The target was glycine cleavage system H protein from Spirochaetota, a small lipoyl carrier protein. Its site combined the C-terminal helix and tail, an earlier helix, and neighbouring strands and loops bearing charged side chains.

Target sequence: MGSLHFSRDHAWVRIEGSRAVVGISEFARSELGEVSYVELPPAGRRVARGEVVCSIDSLKSASDIYAPLSGTVAEANSRLAGEAGCALVNDDPQGEGWLFALDLEDPSELGELLDPEGYRRYLEEG

The binder was an antibody Fv, starting from: VH: QVQLVQSGAEVKKPGASVKVSCKAFGYTFTDGYIHWVRQAPGQGLEWVGWINPEDGRTRYAQKFQGRVTMTRDTSISTAYMELSRLRSDDTAVYYCARRESMMQPYFDSWGQGTMVTVSS VL: DIQMTQSPSSVSASVGDRVTIACQASQYVSAALNWYQQRPGKAPQLLIYKASRLQSGVPSRFSGSGSGTDFTLTINSLQPEDFATYYCQQSGYRPTTFGGGTKLEIK

Predicted starting complex, target first:
């Protein structure tokens, strides 16, 4: 699937072969305000769906990022550790600002995620 | 410091209406949702609905649809809940509570509650 | 609607005890589970949010755990002021729903 899927915890998922690329939605980025720090997960860590994977600090608060799917962390976005790292998240949260990738444990969990229209409706109902 | 202050206790007869107010202090009133939750004597918490003070949008629990109206006056940072066609089983303490955002979907501040007694 | 089941419905314990309160959702709610404390005659107050995060000003003897459907509130070293009723709330799915409450009585 080439389009994004969304968790109710405001993570997006893009499937790339056997991997899922994960980041925060544009809505989440907007609600957090300017992101100042991202604590990324180490490669090789297994996470269960709904488990806290990493955290983001912003001007407003710290926020946990929950695994949208079960799997093993294949990699984290190494560009986020650099000098301009948080700018990627702030400027392009659903593209270059991705956080980590998972090797999926249970692909059937994708059925629990919202497609873009479902996510839009979820946001509209407050 | 966030504070929600509610109007005083009401005693009503069956068939009447009641309007409870909730005045907000210590934050920008339009930056969060106001939820209403009731608690019958000796019972648990029951969600009634919410209002978004910024645009006036509301959502009501199905049980109250058609009997509840939530409004607000942003000039005085006050939300209102009106419940009509009251019955004895509407006797409860009615709370307002703030939900800061969809990212923070919990009630971080509560009013002191308003007792509404419905008796013949 | 998602049913939230709390257990036990009441518990008596002594000052200094460790108390555990359970909350079970009828469906998966991820970590969208909050806990409130309601002292007699008072409004509820937020205690724990997102299953395990302590609200500002809440003593560290309170902790929350769980994900999905099974959640726990733990009070270590119970104090006299912890006499209250505790409610869980799921906030991931509409409408938001509360558990039936657990009344904690201190001997």
């Amino acid at each position: 699937m080439g389009s994004l899927h969304f968790s109710r915890d405001h993570a997006w998922v893009r499937i790339e072969g056997s991997r899922a690329v994960v980041g925060i939605s544009e809505f989440a980025r907007s609600e957090l305000g300017e992101v100042s720090y991202v604590e990324l997960p180490p490669a090789g860590r297994r996470v269960a769906r709904g488990e806290v994977v990493c955290s983001i600090d912003s001007l407003k608060s710290a926020s946990d990022i929950y695994a949208p799917l079960s799997g093993t962390v294949a990699e984290a976005n190494s560009r986020l550790a650099g000098e301009a790292g948080c700018a990627l998240v702030n400027d392009d949260p659903q593209g270059e600002g991705w956080l980590f990738a998972l090797d999926l444990e249970d692909p059937s969990e994708l059925g629990e995620l919202l497609d873009p229209e479902g996510y839009r409706r979820y946001l509209e109902e407050g | 410091q966030v504070q929600l202050v509610q109007s005083g206790a009401e005693v009503k007869k069956p068939g009447a209406s009641v309007k409870v107010s909730c005045k907000a202090f210590g934050y920008t009133f339009t930056d969060g949702y106001i939820h209403w939750v009731r608690q019958a004597p000796g019972q648990g918490l029951e969600w009634v609905g919410w209002i978004n003070p910024e645009d006036g949008r509301t959502r009501y629990a199905q049980k109250f649809q058609g009997r509840v109206t939530m409004t607000r006056d942003t000039s005085i940072s006050t939300a209102y809940m009106e419940l009509s066609r009251l019955r004895s089983d509407d006797t409860a303490v009615y709370y307002c509570a703030r939900r800061e955002s969809m990212m923070q979907p919990y009630f971080d501040s509560w009013g002191q509650g308003t007792m509404v007694t419905v008796s013949s | 609607d998602i049913q939230m089941t709390q257990s036990p419905s009441s518990v008596s314990a002594s000052v200094g005890d460790r108390v555990t309160i359970a909350c079970q959702a009828s469906q998966y709610v991820s970590a969208a589970l909050n806990w409130y404390q309601q002292r007699p005659g008072k409004a509820p107050q937020l205690l724990i949010y997102k299953a395990s995060r302590l609200q500002s000003g809440v003593p560290s003897r309170f902790s929350g755990s769980g994900s999905g459907t099974d959640f726990t509130l733990t009070i270590n070293s119970l104090q006299p002021e912890d006499f209250a009723t505790y409610y869980c709330q799921q906030s991931g799915y509409r409408p938001t729903t509360f558990g039936g409450g657990t009344k904690l009585e201190i001997k």

Every structure and outcome here reflects how a computational model saw the interface, and none was measured in a laboratory. Numbering runs sequentially along each chain; binder residues are marked VH or VL, and unmarked residues belong to the target.

At the start, VH M102 and VH M103 in CDR-H3 lay against a patch formed by H10, F27, A28, E31, Y122, L123 and G126, while CDR-H1 and CDR-H2 met the target's C-terminal end. The light chain reached R8, D9, R49, Y66 and the tail, and VL R53 formed a salt bridge with D64. Each variant was compared with the reference, meaning the best design so far.

Round 1 tested VH Y33Q in CDR-H1, where the tyrosine rested against the terminal G126. The variant was predicted to bind worse and was set aside. The glutamine could not be placed with confidence, so it is only an inference that a broad ring covered the exposed glycine better than a flexible amide could.

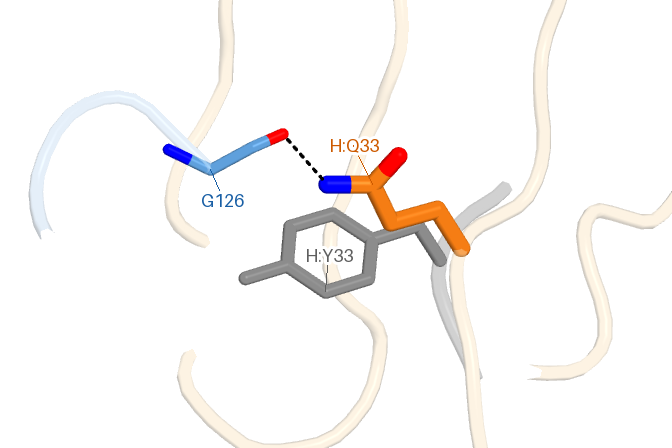
VH Y33Q near target G126, with the old side chain in gray, the new one in orange and the target in blue. Here and below, any dashes link polar atoms that lie close in one sampled model; a bond that most other predictions lack is treated as absent in the text.

Round 2 made VL G92F in CDR-L3, at a glycine that only grazed R8 and Y122. Predicted affinity increased greatly, and this design became the reference. The phenylalanine packed against R8, while VL Y93 gained a hydrogen bond to E112 and VL R94 settled against G126. The ring probably filled vacant space, and an aromatic face is a good partner for arginine's flat guanidinium group and aliphatic stem.

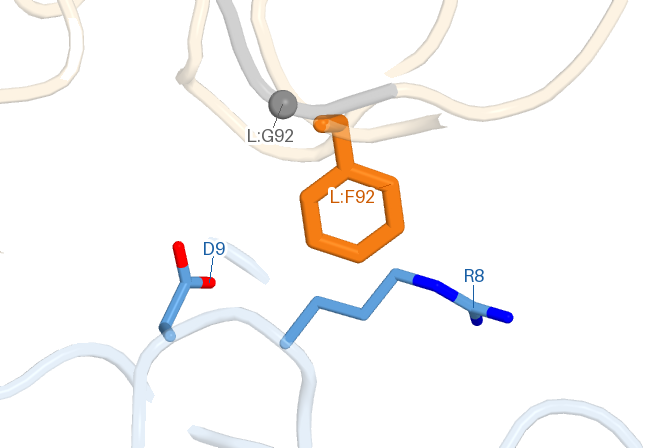
VL G92F with target R8 and D9.

In round 3, VL A32S added a hydroxyl to a CDR-L1 alanine that had no consistent target contact. The design was predicted to bind better, making VL A32S/G92F the reference. The serine hydrogen-bonded to D9, VL K50 gained a salt bridge to the same aspartate, and VL R94 and the backbone of VL F92 gained hydrogen bonds to Y122. In exchange, VL Y93 lost its bond to E112, and VL R94 its bonds to the backbone of Y122 and E125. A small donor seemed to help organize the polar groups around the D9 carboxylate.

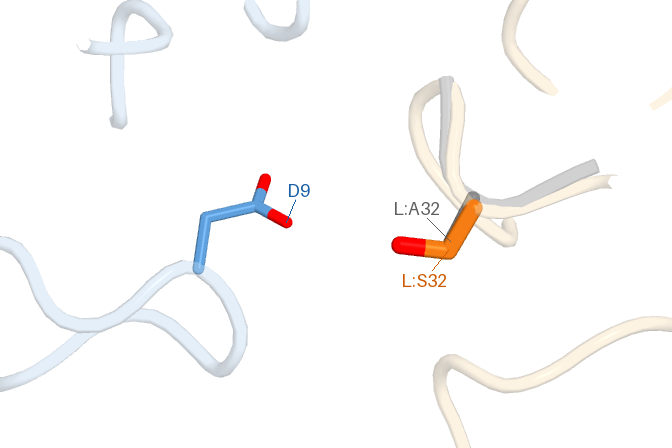
VL A32S beside target D9.

Round 4 tried VL S91M, at a CDR-L3 serine that just brushed Y122. Predicted affinity decreased sharply, so the serine stayed. The methionine found no lasting partner. VH Y33 and VH M102 gained contacts with E31, but VH R57 and VH R99 lost hydrogen bonds to the backbone of E124 and G126, respectively, and VH M102 came off L123. The longer side chain may have shifted the way the whole Fv sat.

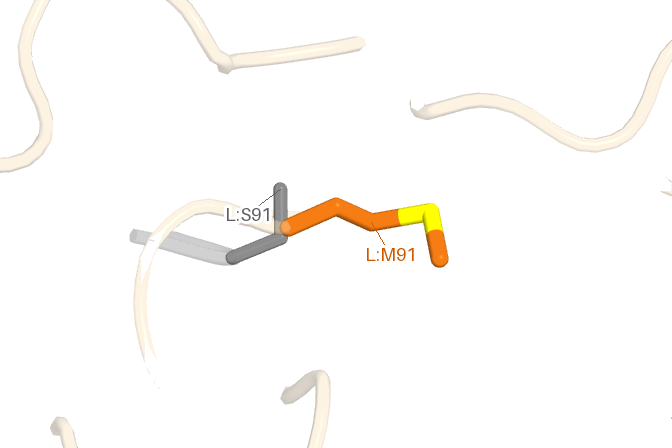
VL S91M, with no target residue near enough to be drawn.

Round 5 turned to CDR-H2 with VH W50F. The tryptophan had lain against E125 and G126 and hydrogen-bonded to the E125 backbone. This variant was predicted to bind far worse and was dropped. Phenylalanine kept only the G126 contact, and although VH R59 picked up a bond to the E125 backbone, VH M102 lost its packing with L123 and VH M103 with E31. The tail apparently favored the indole's breadth and its NH donor, both of which phenylalanine lacks.

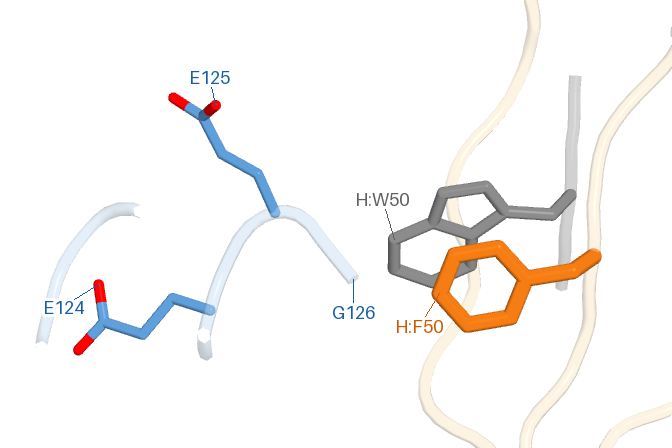
VH W50F with target E124, E125 and G126.

The mutation in round 6 was VL R94S in CDR-L3. The arginine had stretched across Y122, E125 and G126, hydrogen-bonding to Y122 and the G126 backbone. Predicted affinity was essentially unchanged, and the reference stood. Serine made no persistent contact, and hydrogen bonds elsewhere went too, including that from VL S32 to D9. The backbone of VL F92 switched its bond from Y122 to R8, which may have compensated, but the contacts did not really explain why the losses cost so little.

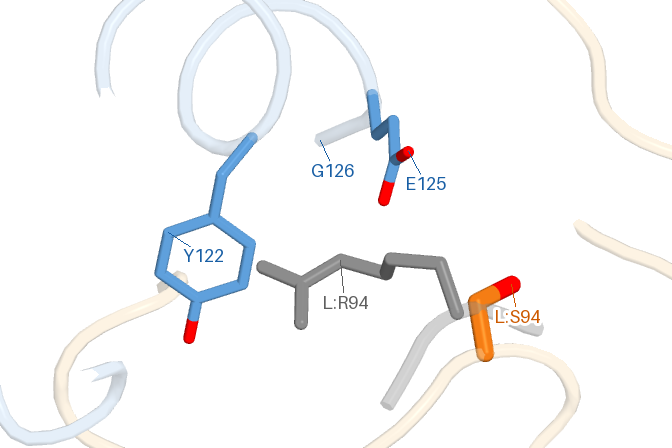
VL R94S with target Y122, E125 and G126.

Round 7 introduced VL S30Y, replacing a CDR-L1 serine that hydrogen-bonded to D9. There was a large decrease in predicted affinity, and the mutation was not kept. No reliable position emerged for the tyrosine. Its hydroxyl sits much farther from the backbone than serine's, so it plausibly could not serve D9 without crowding the surroundings.

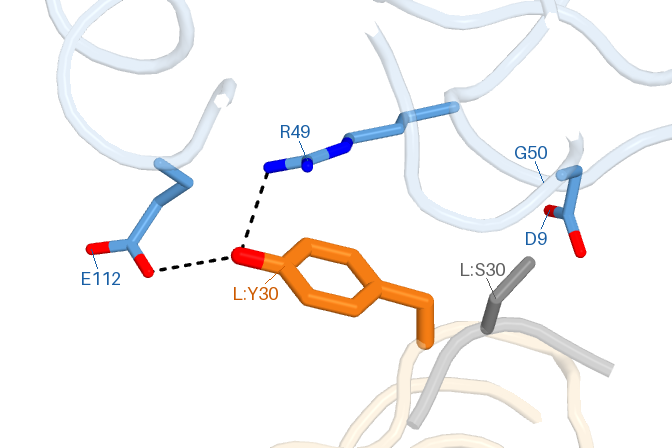
VL S30Y among target D9, R49, G50 and E112.

In round 8, VL R94F put a ring in place of the arginine that spanned Y122, E125 and G126. The design was predicted to bind much worse, leaving the reference as it was. Phenylalanine did not engage the target steadily, and the VL F92 backbone lost its bond to Y122, though VH R59 gained a salt bridge with E125. Since serine had been tolerated, the rigid bulk of the ring was a likelier cause than the missing charge.

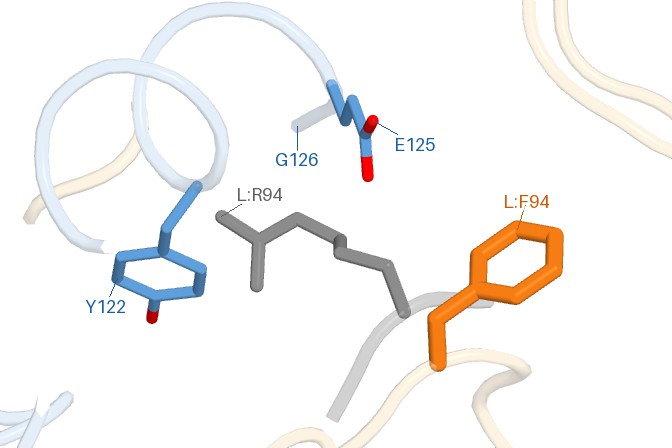
VL R94F near target Y122, E125 and G126.

Round 9 examined VL Y93E, at a CDR-L3 tyrosine that leaned on R8. Predicted affinity decreased steeply, and the variant was discarded. A salt bridge with R8 was conceivable, but the glutamate's placement was too uncertain to show one. Losing the ring may have mattered, as may bringing negative charge toward a surface that already carried D9 and E112.

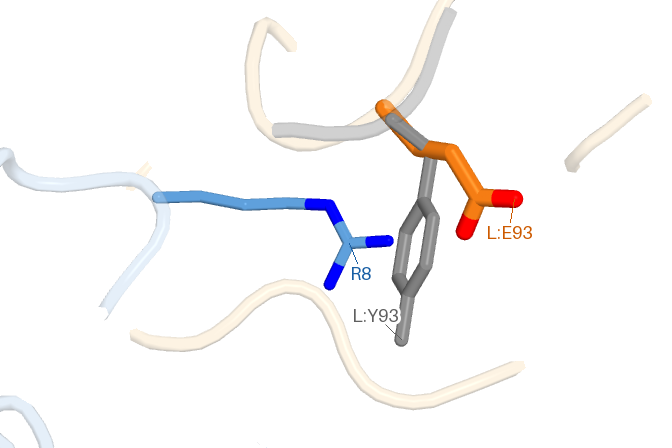
VL Y93E beside target R8.

Round 10 made VL S32H, exchanging the serine that hydrogen-bonded to D9. This design was predicted to bind far worse, so serine was retained. Histidine still bonded to D9 and also packed against it, but the VL K50 salt bridge disappeared. The VL F92 backbone lost its bond to Y122, and VL R94 moved its own to that residue's backbone. The imidazole was probably too large to share D9 with its neighbours.

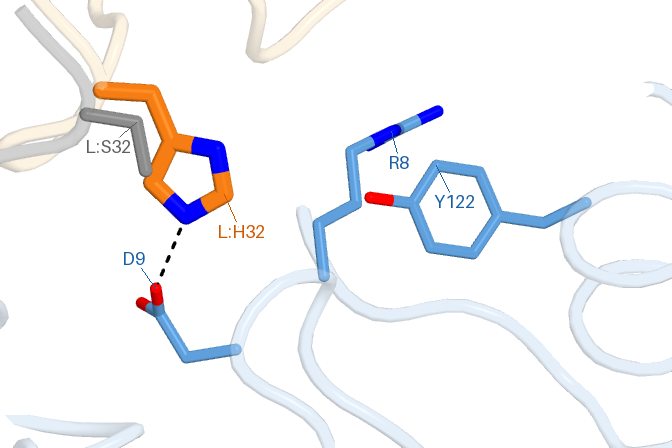
VL S32H with target R8, D9 and Y122.

In round 11, VL Y93H replaced the tyrosine lying against R8 with a smaller ring. Predicted affinity increased, and VL A32S/G92F/Y93H became the reference. Histidine made only glancing contact with R8 and nothing new appeared elsewhere, so the contacts did not account for the gain. Taken with the glutamate result, it suggested that a compact, largely neutral ring suited this position.

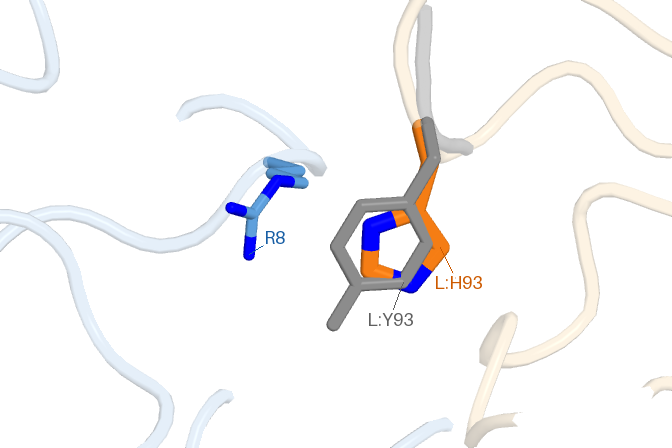
VL Y93H next to target R8.

Round 12 tested VL K50R in CDR-L2, where lysine formed a salt bridge with D9 and rested on Y66. The variant was predicted to bind much worse and was not carried forward. Arginine preserved both interactions and added a hydrogen bond to the backbone of target G50, while VL A31 lost contact with Y66. That hardly explained so large a drop, although the wider guanidinium may have fitted poorly among the groups surrounding D9.

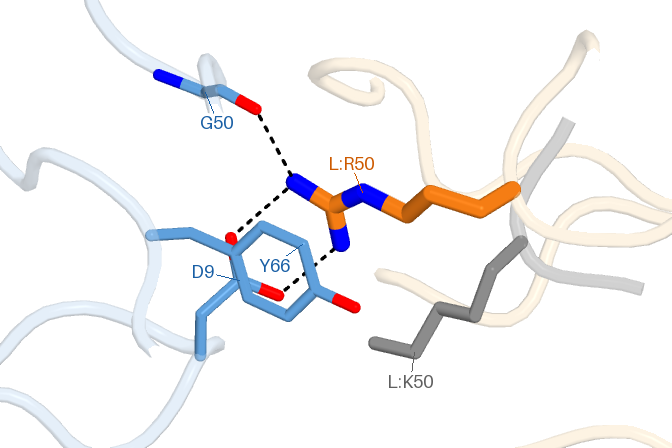
VL K50R with target D9, G50 and Y66.

Round 13 tried VL R94P, again removing the arginine's packing along the C-terminal end and its hydrogen bonds to Y122 and G126. Predicted affinity decreased, and the reference held. Proline touched only Y122. VH W50 lost its bond to the G126 backbone, and VL F92 lost both its contact with D9 and its backbone bond to Y122. Proline's restricted backbone may have bent CDR-L3 away from its preferred shape.

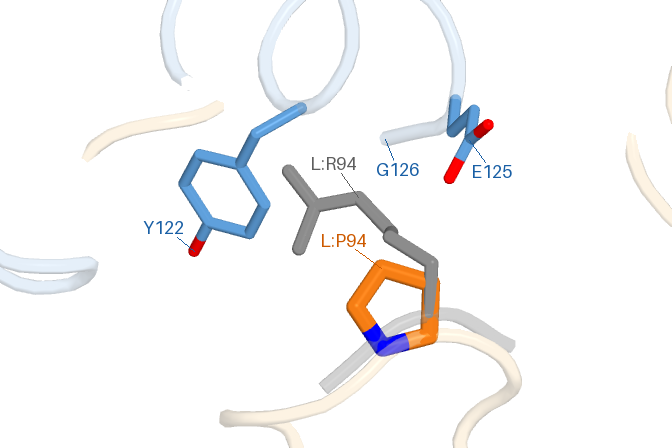
VL R94P alongside target Y122, E125 and G126.

In round 14, VL R94I substituted a branched hydrophobic residue for the same arginine over Y122, E125 and G126. The design was predicted to bind about as well as the reference, which kept its arginine. Isoleucine reproduced the packing without the hydrogen bonds, while VH M102 gained contacts with H10 and Y122, and VH M103 with L32. As with serine, the charge appeared dispensable, perhaps as long as the replacement fitted the loop.

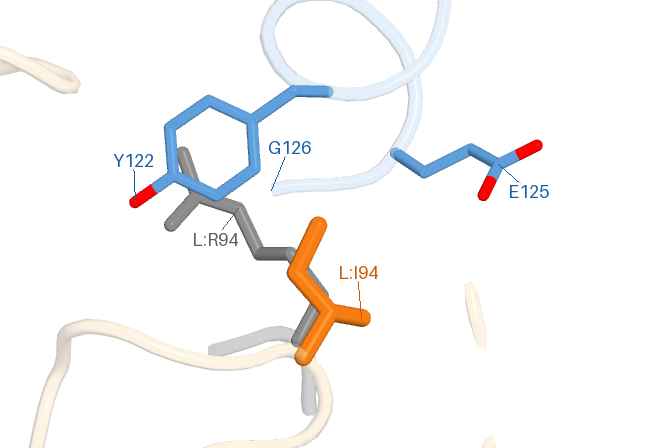
VL R94I with target Y122, E125 and G126.

Round 15 made VH Q104N, shortening a CDR-H3 glutamine that had no regular partner on the target. Predicted affinity stayed about level, and the mutation was not adopted. Asparagine was equally unengaged, which probably explained the indifference.

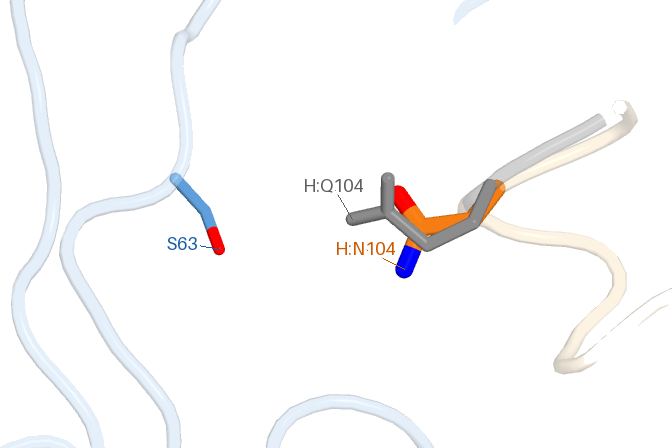
VH Q104N near target S63.

The best design of the series was VL A32S/G92F/Y93H. It was predicted to bind far better than the start, and its interface was modelled with confidence.

Its sequence was: VH: QVQLVQSGAEVKKPGASVKVSCKAFGYTFTDGYIHWVRQAPGQGLEWVGWINPEDGRTRYAQKFQGRVTMTRDTSISTAYMELSRLRSDDTAVYYCARRESMMQPYFDSWGQGTMVTVSS VL: DIQMTQSPSSVSASVGDRVTIACQASQYVSASLNWYQQRPGKAPQLLIYKASRLQSGVPSRFSGSGSGTDFTLTINSLQPEDFATYYCQQSFHRPTTFGGGTKLEIK

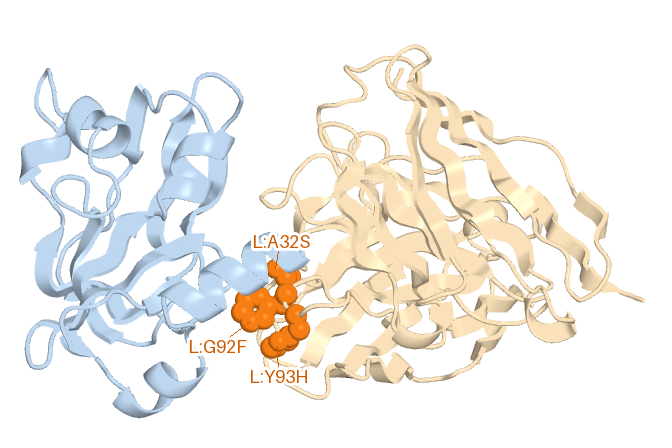
The whole final complex, with the target in pale blue, the binder in pale orange and the side chains of VL A32S/G92F/Y93H as orange spheres.

Overall, the predictions favored a binder that held both the R8 and D9 loop and the C-terminal tail. Near R8 they preferred an aromatic ring at VL 92, the source of the largest gain, and histidine over tyrosine at VL 93. Around D9 they preferred small hydroxyl donors at VL 30 and VL 32, with lysine at VL 50. At the tail they favored tryptophan at VH 50 and tyrosine at VH 33, with VH R59 and VH R99 bonding to the target backbone. VH M102 and VH M103 covered the helical patch, VL Y28 met R49 and VL R53 paired with D64, although these were never varied. VL 94 accepted arginine, serine or isoleucine, and VH 104 either amide.

The changes to avoid, by these predictions, were bulky residues at VL 30, VL 32 and VL 91, arginine at VL 50, glutamate at VL 93, phenylalanine or proline at VL 94, and shrinking or removing the heavy-chain rings beside the tail.